The target is the nucleoid-associated protein CMJ51_06285 from Planctomycetota, or possibly one domain of it.

Target sequence: MFDALKGMAGLGGLMKDLPKIKERLERAKAELAEMTVEAEVGGGAVKAIADGTMRIRAVHIDPAMMSVLVADGEGQDRAMAEDLVASAVNAALTRAQDMIGAHLQEAAGELGIPLPPGGLPGLI

The binder is a 124-residue nanobody, numbered sequentially along its chain rather than by an antibody scheme.

Starting sequence: DVQLVESGGGLVHPGGSLRLSCAASGRTDSINTMGWFRQAPGKDREFVAAITLSDGTKYYADSVQGRFTISRDNDKNSVYLQMNSLKPEDTAVYYCAARVGDRFSNKPEKYDYWGRGTQVTVSS

This is the structural model for those sequences.
């Protein structure tokens, strides 16, 4: 079976493909900045939103939960609320990492490049 | 052997709201992600929102984050898109899509099943 890569070698060499590869991967990174993911914890008591550049865009706390927090001077209830906030943020960031990895894998697949899980050093 | 049927499109003034529905039927037990894409005249089909059915993770394009909400009905293979604060640039045909794979994607070519689309028009 004729290898498609061998057929392309007659078209002026493989070095011509490097600018296209770089451009597509740069576009993939730019696309990630326009994507968000959210995570909720505590049955929706806290929601965090992260983007494809690993920044937290927002944290939303349910008004009923906020009422408990404002009324509480006790360490146990405050510590639980703080734990829920941290959990939401960490969950959103974990989901953002998964989204970034999947997006870069798809970009590499479009170029015919096998990309290991976690991406290529210097491109993530 | 999977059919997706959208409903809920229409004409609305800027600032208004619409709720889109998508019902899935047939062999739906392998579907892990459902979502919405849109296509304005003369433009490419673009990602709007998706939900992973296994864990409920919600993904949004940055342009709709905070205005649109994707949700699902646990008793049905249905997803919904609540569209608030609609703008003229939201005018498009909205397509429901479903993906068998377990990873999120914002690329139309990665989705296995498509609905016929429903028109949303936001006009003064």
């Amino acid at each position: 079976m004729f290898d498609a890569l061998k057929g392309m070698a007659g078209l002026g060499g493989l070095m011509k493909d490097l600018p296209k590869i770089k451009e597509r991967l740069e576009r993939a990174k730019a696309e990630l900045a326009e994507m968000t993911v959210e995570a909720e914890v505590g049955g929706g008591a806290v929601k965090a939103i992260a983007d494809g550049t690993m920044r937290i865009r927002a944290v939303h706390i349910d008004p009923a939960m906020m009422s408990v927090l404002v009324a509480d001077g006790e360490g146990q209830d405050r510590a639980m609320a703080e734990d829920l906030v941290a959990s939401a943020v960490n969950a959103a960031l974990t989901r953002a990492q998964d989204m970034i990895g999947a997006h870069l894998q798809e970009a590499a697949g479009e170029l015919g490049i096998p990309l290991p899980p976690g991406g290529l050093p210097g491109l993530i | 052997d999977v059919q997706l049927v959208e409903s809920g499109g229409g004409l609305v003034h800027p600032g208004g709201s619409l709720r889109l529905s998508c019902a899935a039927s047939g062999r739906t037990d392998s579907i892990n992600t459902m979502g919405w894409f849109r296509q304005a005249p003369g433009k490419d089909r673009e990602f709007v929102a998706a939900i992973t059915l296994s864990d409920g993770t919600k993904y949004y394009a940055d342009s709709v984050q905070g205005r649109f909400t994707i949700s699902r009905d646990n008793d049905k293979n249905s997803v919904y898109l609540q569209m608030n604060s609609l703008k003229p640039e939201d005018t498009a045909v909205y397509y429901c899509a479903a993906r068998v794979g377990d990873r999120f994607s914002n690329k139309p070519e990665k989705y296995d099943y498509w609905g016929r689309g429903t028109q949303v028009t936001v006009s003064s």

The site spans the target's strand residues Met35 to Glu38, Ile49 and Arg57, together with helical Glu34 and a helical face running from Arg95 to Glu110. All structures and binding effects described here are computed, not measured. The starting design, which has no reliably modelled position on the target, serves as the current lead until a mutant outperforms it.

With p.Arg103Lys in CDR3, predicted binding stays put. The lysine keeps the positive charge and hydrogen-bonds to target Gln105, where no contact could be assigned to the arginine. That bond brings no evident gain, and the swap is not kept.

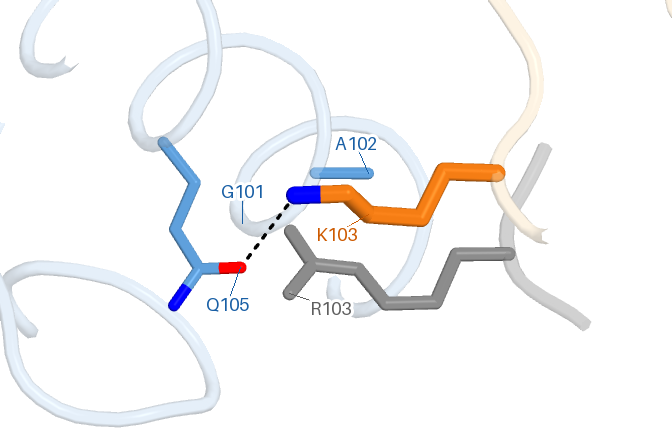
The p.Arg103Lys swap near target Gly101, Ala102 and Gln105, with the old side chain gray, the new one orange and target residues blue. Throughout, dashed lines are the polar contacts of just the one model drawn; the description keeps to bonds found in a majority of the models.

Relative to the current lead, p.Tyr59Val in CDR2 gives a roughly equivalent predicted binder. An aromatic ring gives way to a small branched group, but neither version docks convincingly, so this says little about the ring's value.

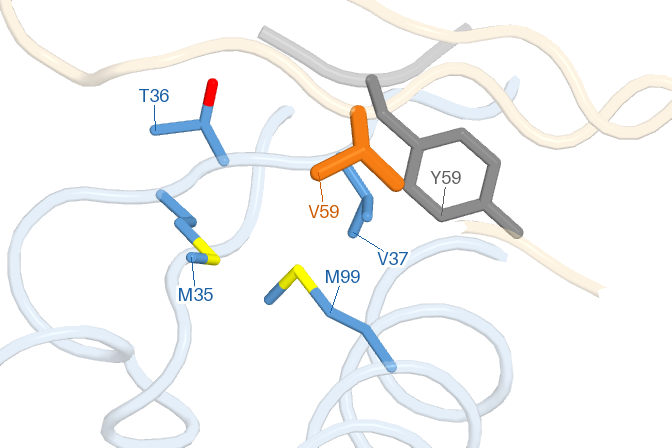
The p.Tyr59Val swap with target Met35, Thr36, Val37 and Met99.

The CDR2 swap p.Thr57Leu is expected to lower affinity. Leucine is longer than threonine and lacks both its hydroxyl and its branch next to the backbone. Placement remains uncertain, so no particular contact can be blamed.

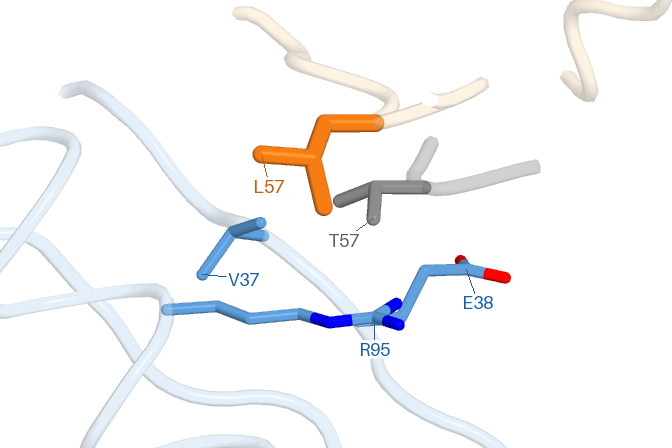
The p.Thr57Leu swap with target Val37, Glu38 and Arg95.

In CDR3, p.Lys107Gln appears unfavorable to predicted binding. A long, positive side chain becomes a neutral amide, but without a dependable model of either complex the cause is unresolved.

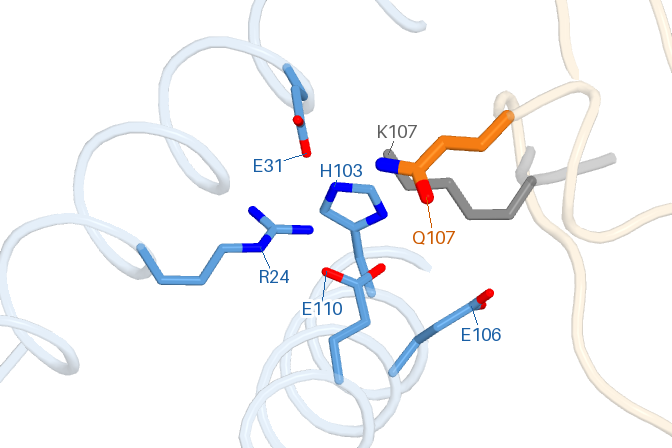
The p.Lys107Gln swap with target Glu31, His103, Glu106 and Glu110.

With p.Asn106Asp, also in CDR3, computed binding goes down. The swap preserves size while adding a negative charge, which may suit this glutamate-rich site poorly, though there are no trustworthy contacts to support the idea.

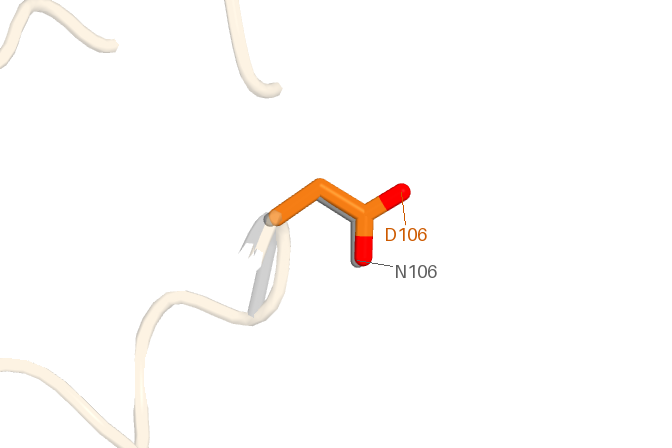
The p.Asn106Asp swap, with the old binder laid onto the new pose and no target residue close enough to draw.

Compared with the current lead, p.Thr57Val is predicted to bind about equally well. Docking is still unsettled. Valine preserves threonine's compact, branched shape where leucine does not, suggesting that shape matters at this CDR2 position.

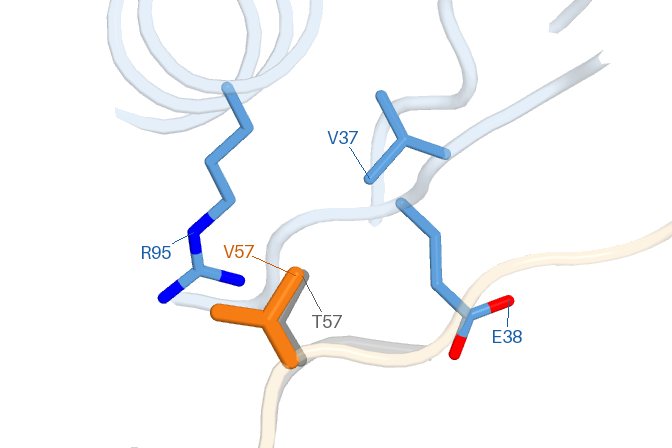
The p.Thr57Val swap with target Val37, Glu38 and Arg95.

Placing p.Glu109Tyr in CDR3 is expected to reduce affinity. An acid is exchanged for a bulky aromatic ring, and neither has a reliable target contact that would explain the decline.

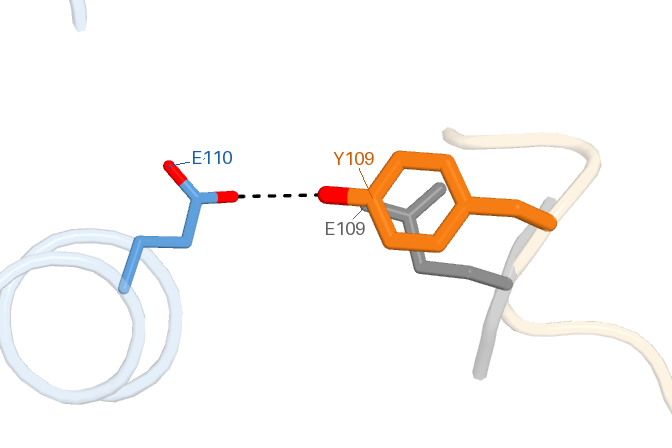
The p.Glu109Tyr swap with target Glu110.

The CDR3 swap p.Ser105Thr seems inconsequential for predicted binding. It retains the hydroxyl and adds a methyl group, leaving the binder's position as uncertain as before.

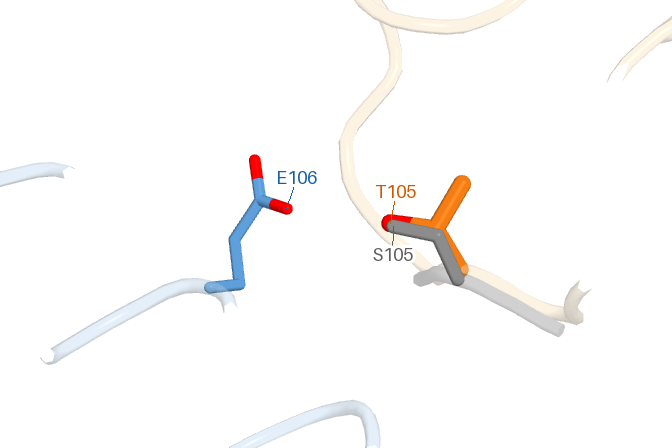
The p.Ser105Thr swap with target Glu106.

With p.Phe104Leu in CDR3, modelled binding falls. Leucine is still hydrophobic but lacks the broad aromatic face. That surface may matter, although neither complex is defined well enough to show it. The starting design remains the current lead.

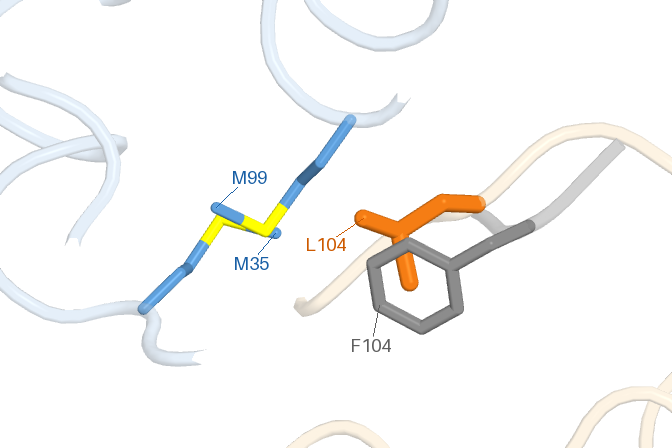
The p.Phe104Leu swap with target Met35 and Met99.

Relative to that lead, p.Lys107Asn makes a better predicted binder. The nanobody now takes up a credible position, yet its Asn107 only grazes target Glu106 and Glu110. Removing the charge is not a sufficient explanation, since glutamine does that too and fares worse than lysine. The shorter amide may instead favor a CDR3 conformation that fits the site. This mutant becomes the current lead.

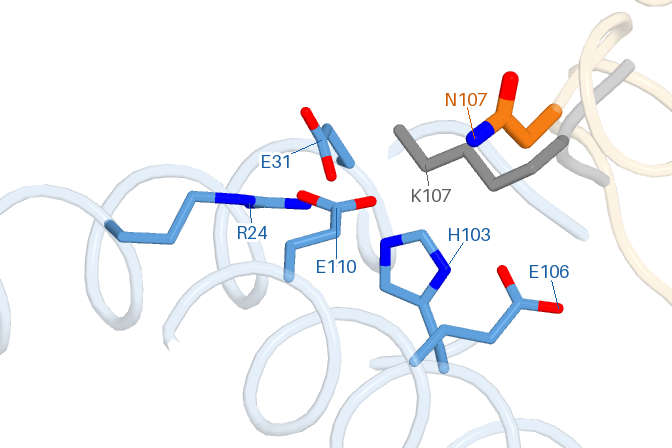
The p.Lys107Asn swap with target Glu31, His103, Glu106 and Glu110.

Adding p.Lys110Ser in CDR3 is expected to lower affinity. The lysine rests against target Glu106, whereas serine hydrogen-bonds to it, and binder Lys58 also loses its packing on target Glu38. The new bond may not make up for the lost packing and positive charge beside an acidic residue. Lys110 stays.

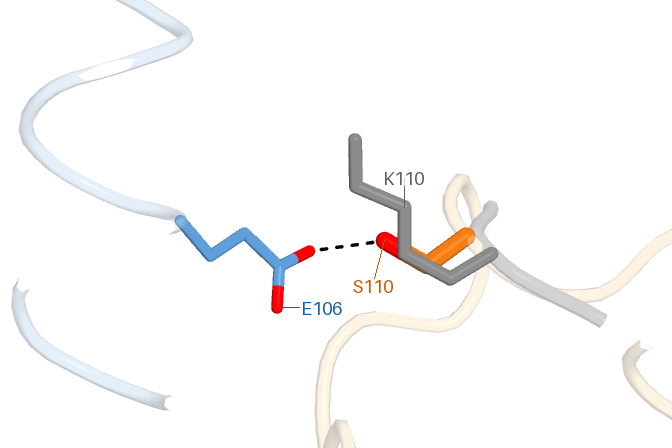
The p.Lys110Ser swap with target Glu106.

In the current lead, p.Thr57Ser appears strongly unfavorable to predicted binding. The CDR2 threonine lies against target Arg95, but with serine the complex is no longer reliably placed. Serine keeps the hydroxyl and lacks only the methyl group, so the branched shape again looks important.

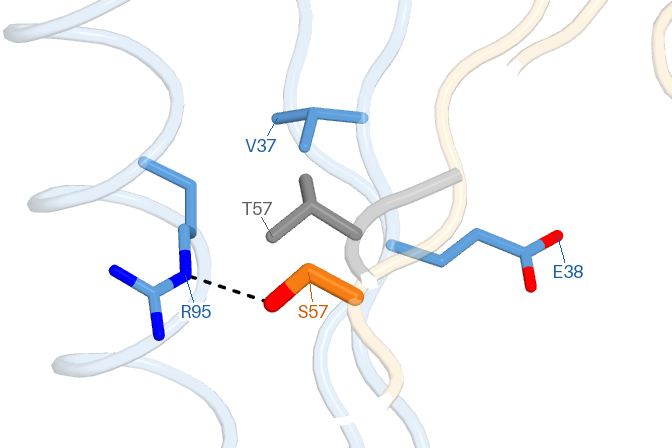
The p.Thr57Ser swap with target Val37, Glu38 and Arg95.

With p.Thr57Asp, computed binding drops sharply. Aspartate could in principle pair with target Arg95, yet the threonine's packing there gives way to an undefined arrangement. Of the replacements at this position, only valine shares threonine's branching and only valine is tolerated, although it is assessed in the poorly docked starting design.

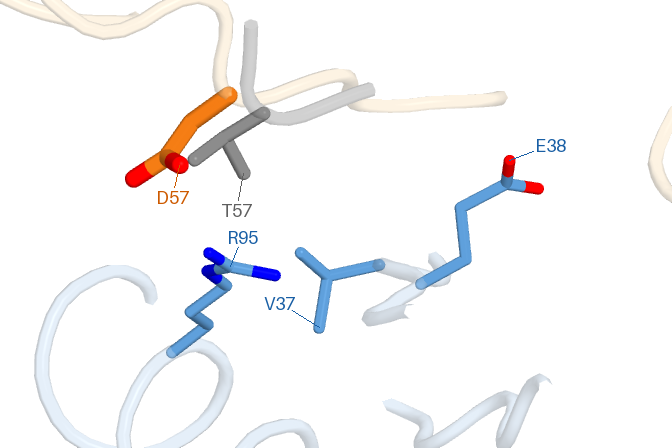
The p.Thr57Asp swap with target Val37, Glu38 and Arg95.

Against the current lead, p.Asn106Ile yields a better predicted binder. Asparagine packs on target Met35, while isoleucine also reaches Glu31 and His103. The gain comes despite a lost hydrogen bond from binder Arg103 to the backbone of target Asp98. A nonpolar side chain probably covers this patch better, consistent with the earlier decline with aspartate. The swap is carried forward alongside Asn107.

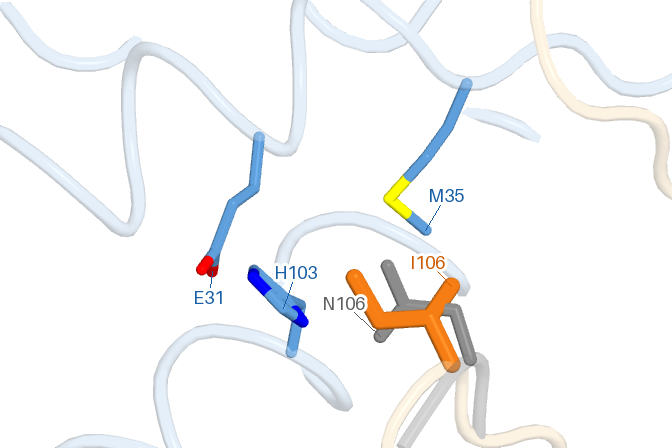
The p.Asn106Ile swap with target Glu31, Met35 and His103.

The swap p.Ile106Leu is expected to raise affinity. Leucine keeps the contacts with target Met35 and His103 but leaves Glu31. Elsewhere, the binder's framework Phe47 settles against Met35, and its Lys58 stops packing on target Glu38. Moving the side-chain branch outward may allow a snugger hydrophobic cluster around the methionine. This mutant is now the current lead.

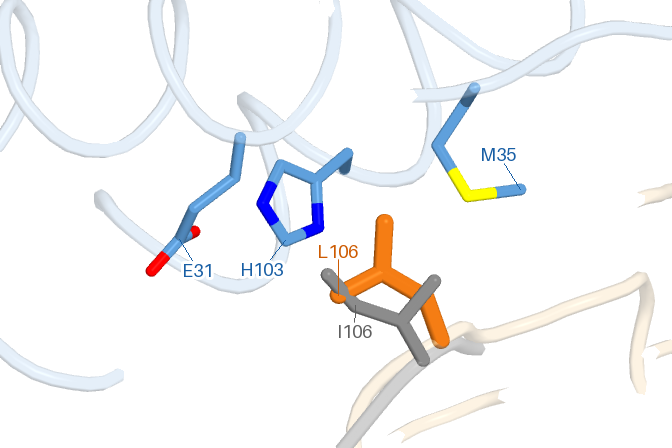
The p.Ile106Leu swap with target Glu31, Met35 and His103.

It seems that p.Asn107Gly is unfavorable to predicted binding. The asparagine's light contact with target Glu106 and Glu110 disappears, and binder Glu109 comes close to the like-charged target Glu110. Repulsion and a more flexible loop could both contribute, so Asn107 may matter more for positioning CDR3 than for direct contact. It is retained.

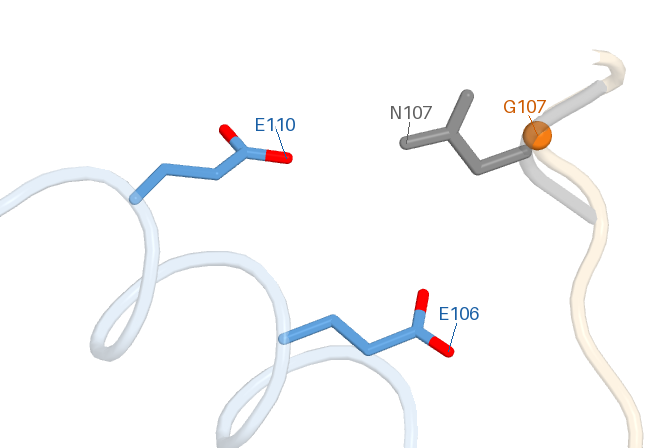
The p.Asn107Gly swap with target Glu106 and Glu110.

With p.Lys110Ser, now in the lead carrying Leu106, predicted binding stays about the same. Packing on target Glu106 is again exchanged for a hydrogen bond. This lead already lacks the packing between binder Lys58 and target Glu38, which may be why the earlier penalty does not recur. The swap is not adopted.

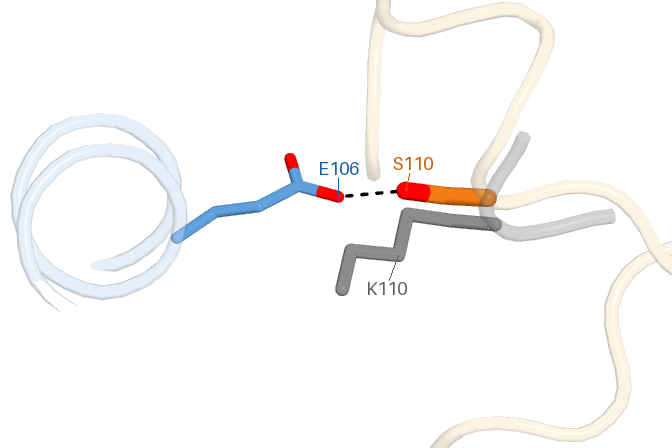
The p.Lys110Ser swap with target Glu106.

The best design overall is p.Asn106Leu/p.Lys107Asn. It is predicted to bind far better than the starting design, and its modelled interface is of moderate confidence.

Final sequence: DVQLVESGGGLVHPGGSLRLSCAASGRTDSINTMGWFRQAPGKDREFVAAITLSDGTKYYADSVQGRFTISRDNDKNSVYLQMNSLKPEDTAVYYCAARVGDRFSLNPEKYDYWGRGTQVTVSS

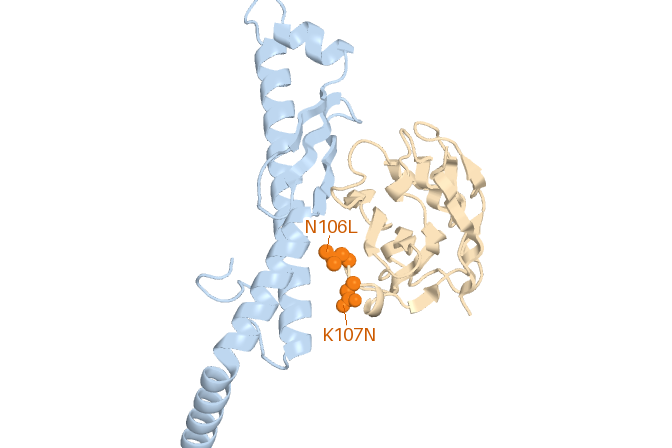
The whole final complex, with the target pale blue, the binder pale orange and the side chains of p.Asn106Leu/p.Lys107Asn as orange spheres.

For this target, the predictions favor hydrophobic cover over Met35 and its neighbors. Binder Phe47, Phe104 and Leu106 gather on that methionine, with Phe104 also meeting target Met99 and Leu106 meeting His103, while binder Tyr59 lies on target Val37 and Met99. Position 106 does best with leucine, followed by isoleucine, and position 104 prefers phenylalanine to leucine.

Polar contacts border this patch. Binder Lys58, Tyr60 and Asp62 form backbone hydrogen bonds with target Glu38, Thr36 and Glu34, respectively. Binder Asp62 also makes a salt bridge with target Arg57, and binder Gln65 hydrogen-bonds to target Thr36 and packs on Ile49. These positions are modelled but not tested by swaps.

Along the helix, the models favor a compact, branched threonine at binder position 57, which both packs on and hydrogen-bonds to target Arg95. Target Glu106 accepts a hydrogen bond from binder Ser105 and lies against Lys110, while the short amide of asparagine works best at binder position 107. The predictions argue against serine, aspartate or leucine at binder position 57, aspartate at 106, glutamine or glycine at 107 and tyrosine at 109, and they suggest keeping the binder's acidic groups away from target Glu110.